A helical minibinder against a MarR family regulator

A phenylalanine on a helix near the target's amino terminus sits amid a patch of leucines, with polar and charged side chains around the rim. The target is a MarR family winged helix-turn-helix transcriptional regulator from Mammaliicoccus, possibly one domain of it, and the binder is a 63-residue miniprotein with three helices. All structures here are computed, and every statement about binding is a prediction drawn from the modeled interface, not a measurement.

Target sequence: MENIEKEELLQDFKTKLLRLNTNFKFLCGHVANSNGYSLNYLNLLYFISENEGMTLAGLAESLDMDKGNLSRLLNEQIREGYVEKKMDSEDNRKIHVFITEVGSEKIKELNKICITNLDHLLKILPNEE

Starting binder sequence: SQQEVKDVFASLEKIAKLLVKHPDKKIRKAAKKLLKDVKKYEKKANEDDLDKVLQQLDDIIHQ

Co-folded model of the target and the binder:
């Protein structure tokens, strides 16, 4: 019963966090430090996975990220095989960005690790007595 | 939106109130600071302040 109340609190917390762009820092910040990924790197990867086909300009605006930093991180993700660019068939000045199958599998792996923060929080929460 | 940020602060306040009762002294001390900051920032409910308190929670979880 009390564990159920804690689980409901944490599920509610998770739901509210997922509505915000900042939920990423809490859920995945520990993974970023442990695996050498910057928070901006992971934020970009997750955003692409949720917004496939967005233009390069759209990504920079949505993430409020310097275009130079965005380009650097994007090139790293392409080199890792997680992300690909596709030139627009009618306008070669438009570049669209997509997650790859390898990138999707990486996201699944990272999600398992990121969810452990909520599991750890559940374990440390004392019962209200 | 600002309401969405306020909703997260409300959940953080509930979490912090539980953590201040934790048997570990280091966790209680950090949780008291977290609760104080959550109550301070929840009225304005901006994302920069939310990031600060979320980092504090992450630090508590990972020692």
């Amino acid at each position: 019963m009390e564990n159920i109340e804690k689980e409901e609190l944490l599920q509610d917390f998770k739901t509210k966090l997922l509505r915000l762009n900042t939920n990423f820092k809490f859920l995945c910040g520990h993974v970023a430090n442990s695996n050498g990924y910057s928070l901006n790197y992971l934020n970009l990867l997750y955003f692409i996975s949720e917004n496939e086909g967005m233009t390069l300009a759209g990504l920079a605006e949505s993430l409020d990220m310097d275009k130079g930093n965005l380009s650097r991180l994007l090139n790293e993700q392409i080199r890792e095989g997680y992300v690909e660019k596709k030139m627009d068939s009618e306008d070669n000045r438009k570049i669209h960005v997509f997650i790859t199958e390898v990138g999707s599998e990486k996201i699944k792996e990272l999600n398992k690790i990121c969810i452990t923060n909520l599991d750890h929080l559940l374990k440390i929460l004392p019962n209200e007595e | 939106s600002q309401q969405e940020v306020k909703d997260v602060f409300a959940s953080l306040e509930k979490i912090a109130k539980l953590l201040v009762k934790h048997p570990d002294k280091k966790i209680r001390k950090a949780a008291k600071k977290l609760l104080k900051d959550v109550k301070k920032y929840e009225k304005k409910a901006n994302e920069d302040d939310l990031d600060k308190v979320l980092q504090q929670l992450d630090d508590i979880i990972h020692q």

The phenylalanine is target Phe13. The binder lays its first and third helices over it, with Val8, Leu12, Ile15, Leu54 and Leu57 against the ring. Each mutant is made from the reference, the best design up to that point, and is compared with it. Substitutions always refer to the binder.

After H62N, the binder is predicted to gain affinity over the starting design. His62, at the end of helix 3, rests on target His30 and hydrogen-bonds to target Asn117; the smaller asparagine only grazes them. Elsewhere, binder Asp51, Asp58 and Ile61 pick up target Phe26, Leu27 and Leu118 respectively, although binder Ser11 loses its hydrogen bonds. Removing the ring may let helix 3 settle more comfortably. This mutant becomes the reference.

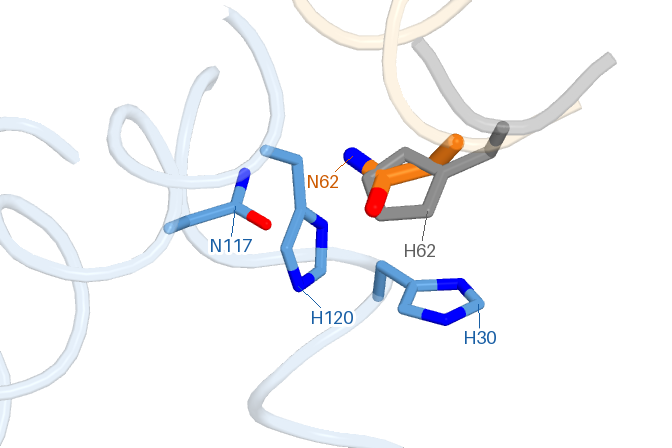
H62N beside target His30, Asn117 and His120, with the old side chain gray, the new one orange and target residues blue. In every panel, a dashed line is a polar contact in that particular model; the text follows the consensus of the predictions, so the two can differ.

The E4V change seems to do nothing to predicted affinity. Glu4, early in helix 1, only brushes target Arg19 and Leu20. Valine sits against both, and binder Asp7 forms a salt bridge with Arg19, but these peripheral contacts apparently add little. The reference keeps Glu4.

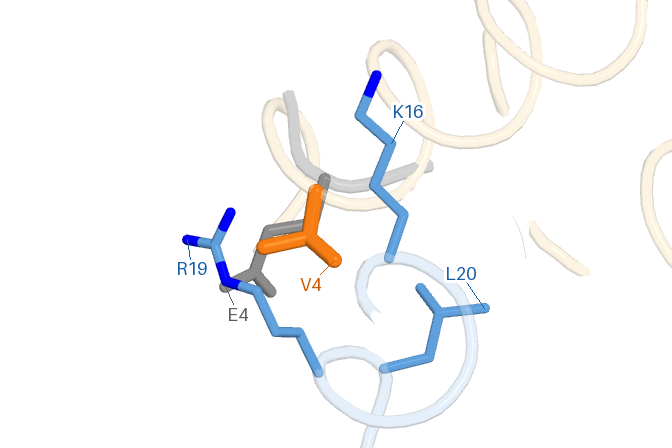
E4V with target Lys16, Arg19 and Leu20.

In the modeled complex, E4M is an affinity-neutral change. Methionine also meets target Arg19 and Leu20, while a distant salt bridge appears between binder Lys21 and target Glu128. A long, flexible hydrophobic group thus does no more here than a short, branched one, and the reference stands.

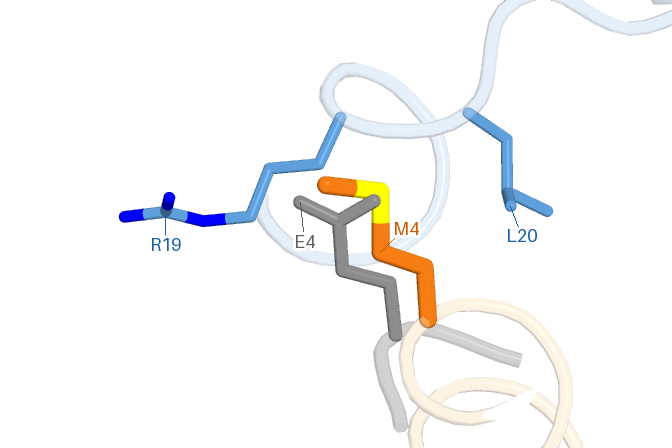
E4M with target Arg19 and Leu20.

L12R/H22Y/N62K is expected to lower affinity greatly. No reliable bound arrangement emerges, so only the old contacts offer clues. Binder Leu12 lies on target Phe13, and His22, in the loop after helix 1, hydrogen-bonds to the backbone of target Ile124. Asn62 makes only glancing contacts. A charge at the hydrophobic center is a plausible cause, but the three substitutions cannot be separated, and none is kept.

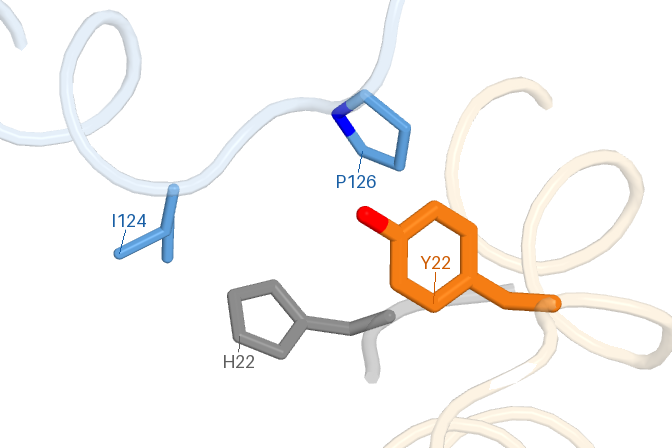
H22Y near target Ile124 and Pro126, with the mutant laid onto the earlier design's pose.

In silico, L18F should lower affinity. Binder Leu18, late in helix 1, touches target Leu125, and phenylalanine extends that contact to target Glu5 and Leu9. However, binder Leu19 leaves target Ile124, and Asp51 and Asp58 lose their holds on target Phe26 and Leu27. The ring may disturb the seating of both helices more than its new contacts repay. Leucine stays.

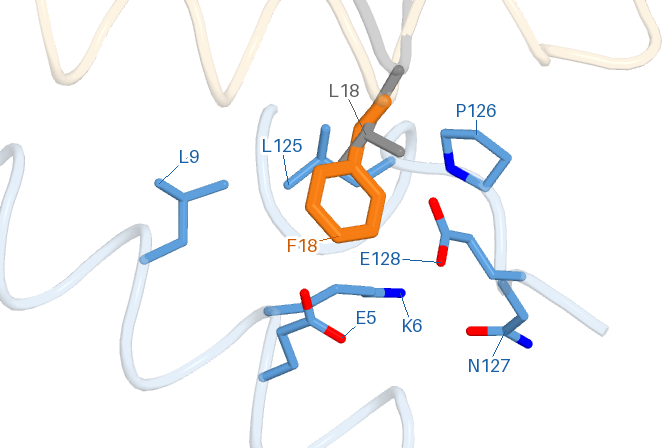
L18F among target Glu5, Leu9 and Leu125.

After E4D/D58P/N62D, the binder is predicted to roughly match the reference in affinity. Asp4 touches target Leu20. In helix 3, Pro58 retains the contact with target Leu27 but gives up the aspartate's hydrogen bond to target Asn117, and Asp62 has no stable partner. Proline usually strains a helix, but may cost less this near its end; gains and losses could also cancel. The reference is unchanged.

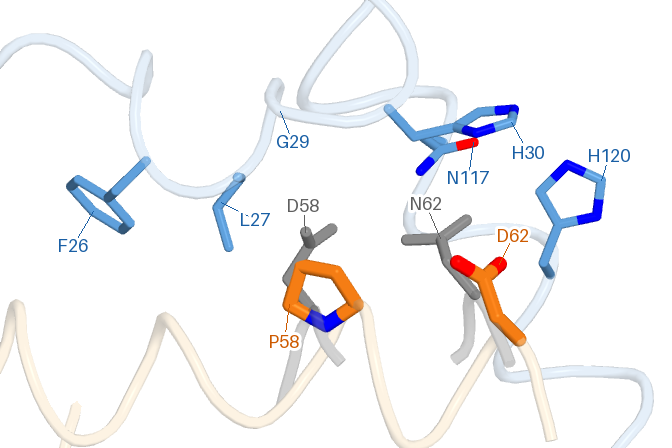
D58P and N62D near target Leu27, His30 and Asn117.

The V5L/V8E/L19V change seems to hurt predicted binding severely, and the model cannot place the binder with confidence. All three positions make nonpolar contacts from helix 1: Val5 with target Leu20, Val8 with target Lys16 and Leu17, and Leu19 with target Ile124 and Leu125. Burying a carboxylate at position 8 could be costly, though the other substitutions may contribute. The mutant is set aside.

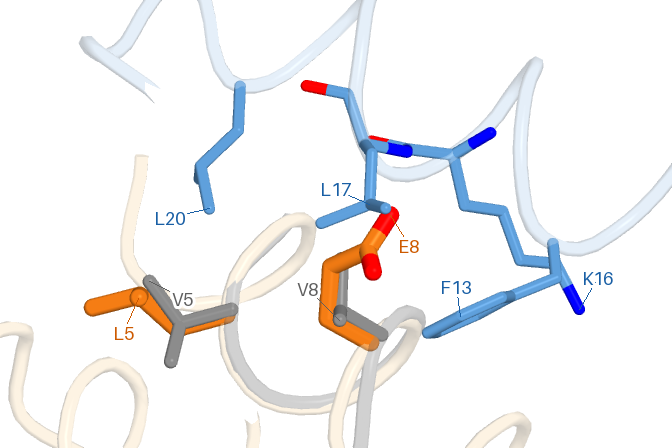
V8E and V5L near target Phe13, Lys16, Leu17 and Leu20, with the mutant laid onto the earlier design's pose.

In the computed complex, V8R is a strongly affinity-reducing change. Again no dependable pose is found, this time from a single substitution. Valine fits against target Leu17 and the side chain of target Lys16, and arginine probably brings too much length and charge for that space. Val8 is retained.

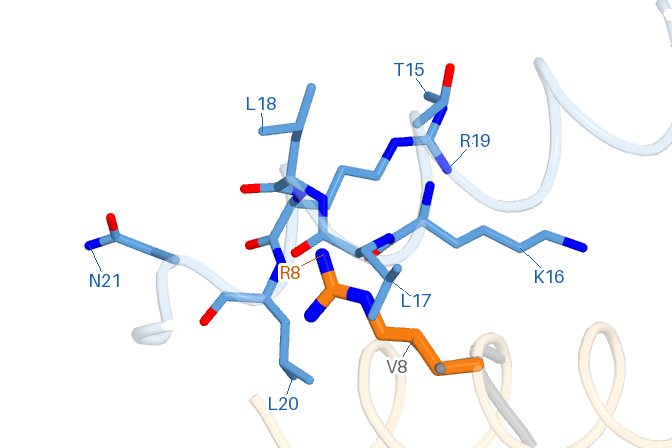
V8R near target Lys16, Leu17 and Leu20, with the mutant laid onto the earlier design's pose.

H22S/Q55L/D58A is expected to raise affinity greatly. Ser22 surrenders the histidine's hydrogen bond to the backbone of target Ile124 and barely reaches the target. In helix 3, Gln55 touches target Phe26, whereas leucine spans both Phe26 and His30. Ala58 trades the aspartate's contacts with target Leu27 and Asn117 for one with His30. Binder Ser11 also gains hydrogen bonds to target Asp12 and the backbone of Phe13. Nonpolar, helix-favoring residues may suit these target rings better than polar ones, although no single substitution can be credited. All three enter the reference.

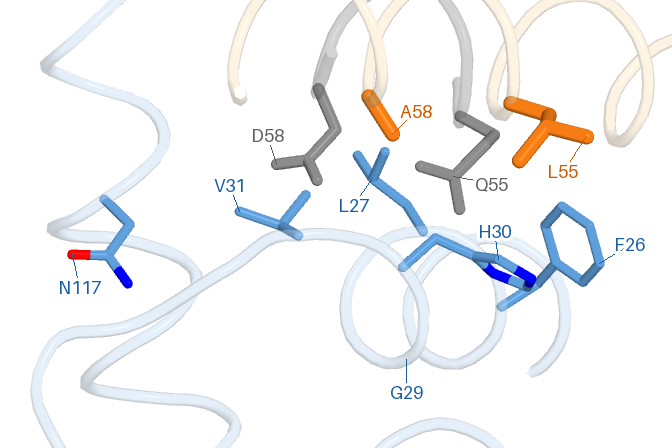
D58A and Q55L with target Phe26, Leu27, His30 and Asn117.

In silico, E47R should weaken binding. Glu47, early in helix 3, lies against target Asn23 and hydrogen-bonds to it through the binder's backbone. Arginine preserves both interactions and adds another hydrogen bond to Asn23, so the contacts do not explain the loss. Glutamate stays.

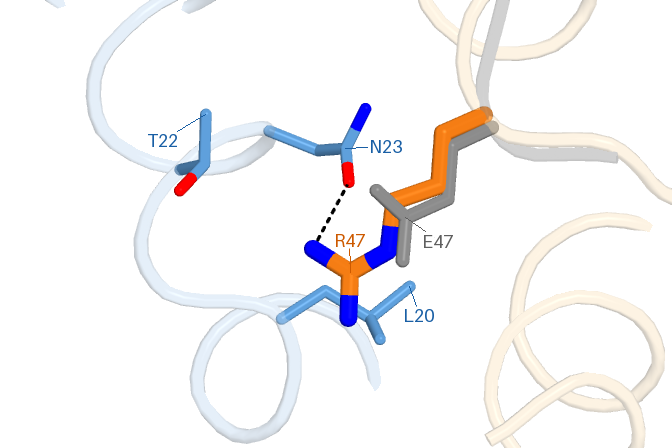
E47R with target Leu20, Thr22 and Asn23.

After S11T/D51E/A58P, the binder is predicted to lose affinity relative to the reference. Thr11 hydrogen-bonds to target Asp12 and Lys16, but lacks the serine's bond to the backbone of target Phe13. Glu51 abandons the aspartate's hydrogen bond to target Asn23 and its contact with Phe26, while Pro58 meets target Leu27 instead of His30. Binder Glu47 also loses its backbone bond to Asn23. The shorter polar side chains may fit more exactly, but the blame cannot be apportioned, and none of the three is kept.

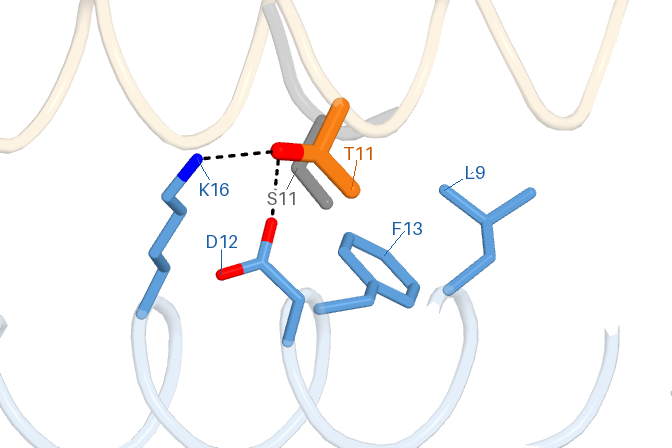
S11T with target Leu9, Asp12, Phe13 and Lys16.

The L54M change seems to hurt predicted affinity badly. Binder Leu54, midway along helix 3, is surrounded by target Phe13, Leu17, Asn23 and Leu27. Methionine holds only Phe13 and Leu17, and in helix 1 both Val8 and Ser11 lose interactions with Phe13. Since both side chains are hydrophobic and similar in size, the site appears to select leucine's branched shape. Leu54 remains.

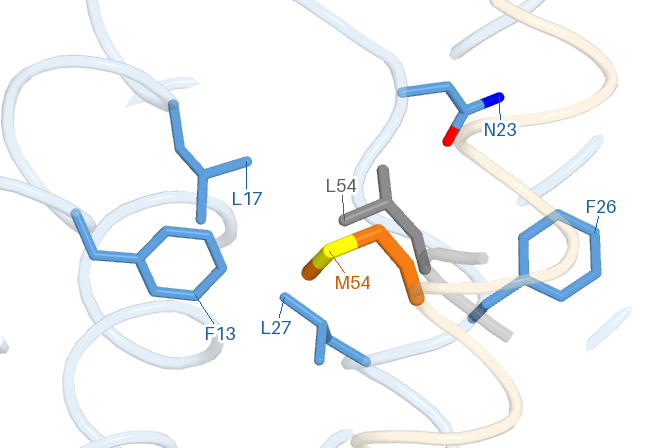
L54M among target Phe13, Leu17, Asn23, Phe26 and Leu27.

For the modeled complex, V8Y/I15Y/E47S is a sharply affinity-reducing change, leaving no trustworthy pose. In the reference, Val8 nestles among target Phe13, Lys16, Leu17 and Leu20, Ile15 lies on target Leu9 and Phe13, and Glu47 meets target Asn23. Two tyrosines may overfill the central contact, though their effects cannot be told from that of the serine. The reference stands.

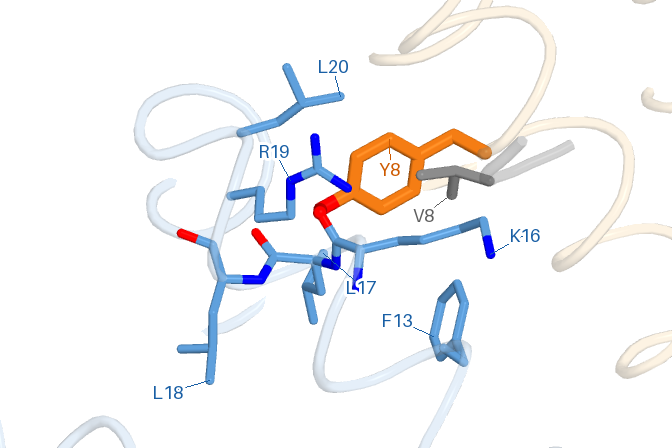
V8Y with target Phe13, Lys16, Leu17 and Leu20.

E4Y/V8Q/L57F is expected to weaken binding greatly. The binder shifts on the target. Tyr4 leaves target Leu20 to hydrogen-bond with Asn40, and Gln8 quits the valine's hydrophobic site for the backbone of target Thr22 and Phe26. Phe57 keeps the leucine's contact with target Leu121 but exchanges Phe13 for Phe26 and Leu27. The new hydrogen bonds apparently cannot replace the original fit around Phe13. None of the substitutions is carried forward.

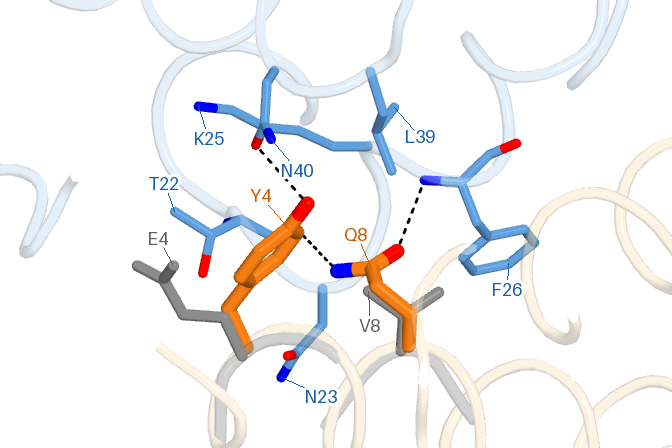
V8Q and E4Y near target Thr22, Phe26 and Asn40, with the old binder laid onto the new pose.

In silico, I61L should raise affinity. Ile61, near the end of helix 3, touches target Val31, His120 and Leu121. Leucine retains only Leu121, and binder Leu54 loses target Phe13, so added contact does not account for the gain. Leucine's greater preference for a helix is one possible reason. This mutant becomes the reference.

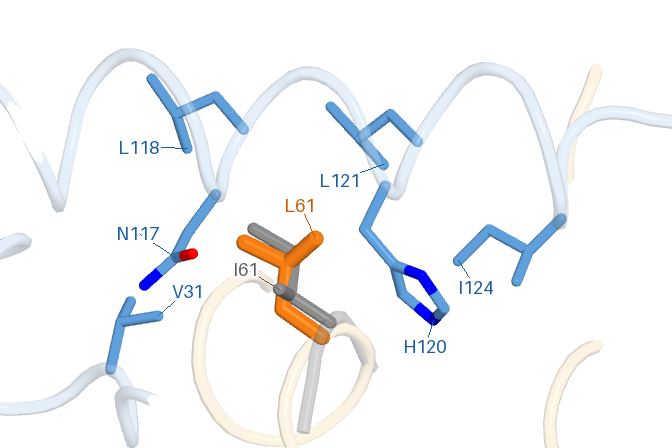
I61L among target Val31, His120 and Leu121.

After A58R, the binder is predicted to suffer a large loss in affinity. Alanine sits against target His30, whereas arginine merely skims target Phe26 and Leu27. Farther along the same helix, binder Glu47 loses its backbone hydrogen bond to target Asn23, and Leu50 loses contact with that residue. The long side chain may pry helix 3 away. Ala58 stays.

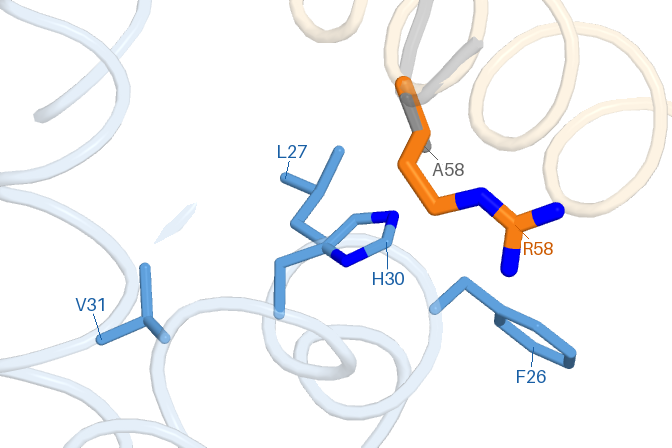
A58R with target Phe26, Leu27, His30 and Val31.

The A30S change seems to make no difference to predicted binding. Binder position 30 lies in helix 2, and neither alanine nor serine makes lasting contact with the target. The reference keeps alanine.

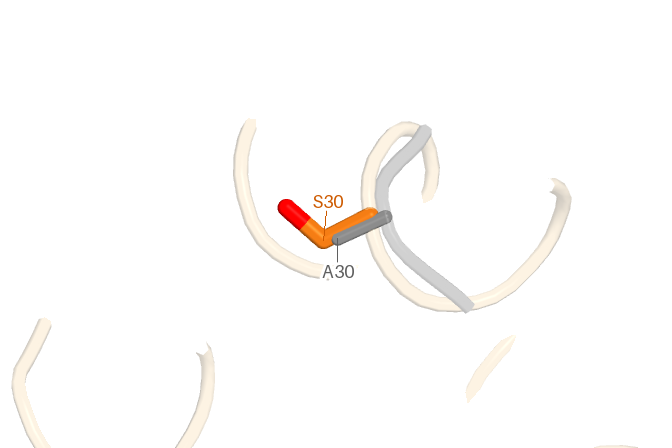
A30S, with no target residue close enough to be drawn.

In the computed complex, A10E is an affinity-neutral change. Although binder position 10 belongs to helix 1, neither side chain engages the target, which probably explains why the added charge is tolerated. It is not adopted.

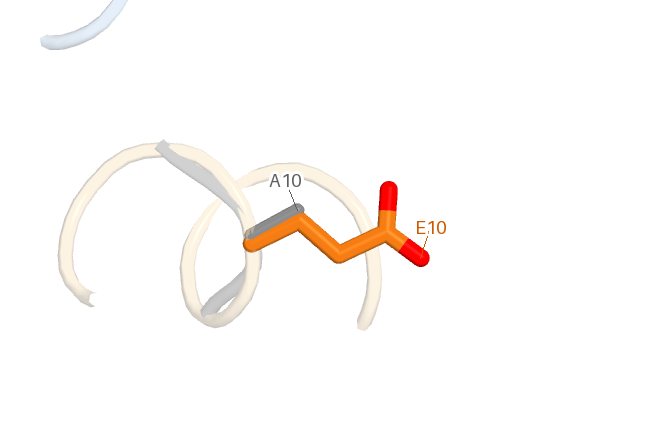
A10E, with no target residue near enough to be shown.

K21D is expected to leave affinity about the same. Binder Lys21, at the end of helix 1, hardly reaches target Pro126 and Glu128, and aspartate only skirts Pro126. So loose a contact appears indifferent even to charge reversal, and lysine remains.

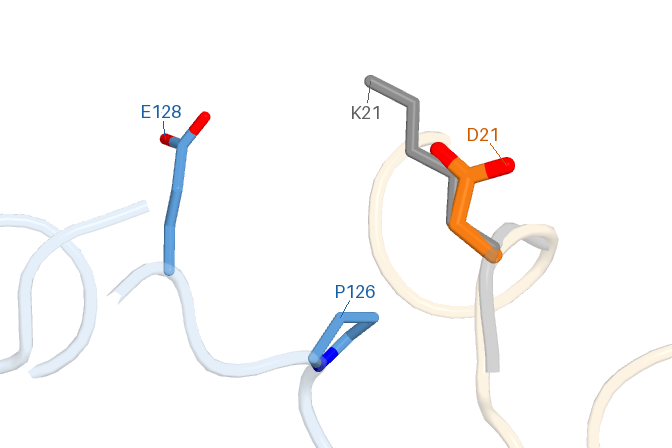
K21D near target Pro126 and Glu128.

The best design overall is H22S/Q55L/D58A/I61L/H62N, predicted to bind far better than the starting sequence. Its interface is modeled with confidence, and its Asn62 now hydrogen-bonds to the backbone of target His30 and Ala32.

Final binder sequence: SQQEVKDVFASLEKIAKLLVKSPDKKIRKAAKKLLKDVKKYEKKANEDDLDKVLLQLADILNQ

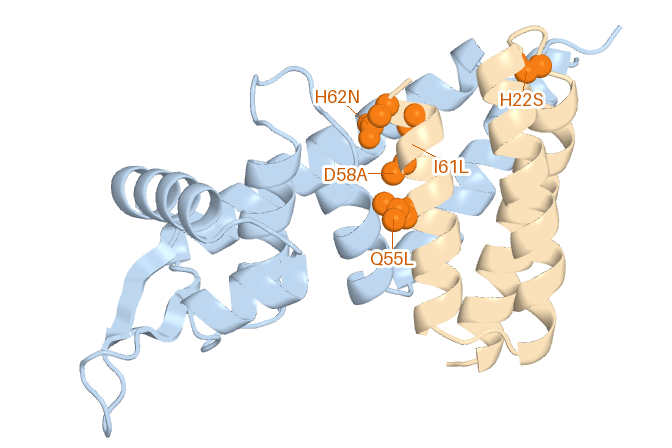
The whole final complex, with the target pale blue, the binder pale orange and the side chains that differ from the start as orange spheres.

For this target, the predictions favor closely fitted aliphatic side chains around target Phe13 and Leu17. The clearest cases are a small valine at binder position 8 and a branched leucine at 54, supported by Leu12, Ile15 and Leu57, which are altered only in combinations. Toward target Phe26 and His30, they favor leucine at 55 together with alanine at 58, followed by leucine at 61 against target Leu121 and asparagine at 62. Leucine is preferred to phenylalanine at 18, beside target Leu125. Binder Ser11, Glu47 and Asp51 supply hydrogen bonds around target Asp12 and Asn23, while positions 4, 10, 21 and 30 show some latitude. The predictions argue against arginine at 8, 47 or 58, against methionine at 54, and against enlarging a side chain merely to add contacts.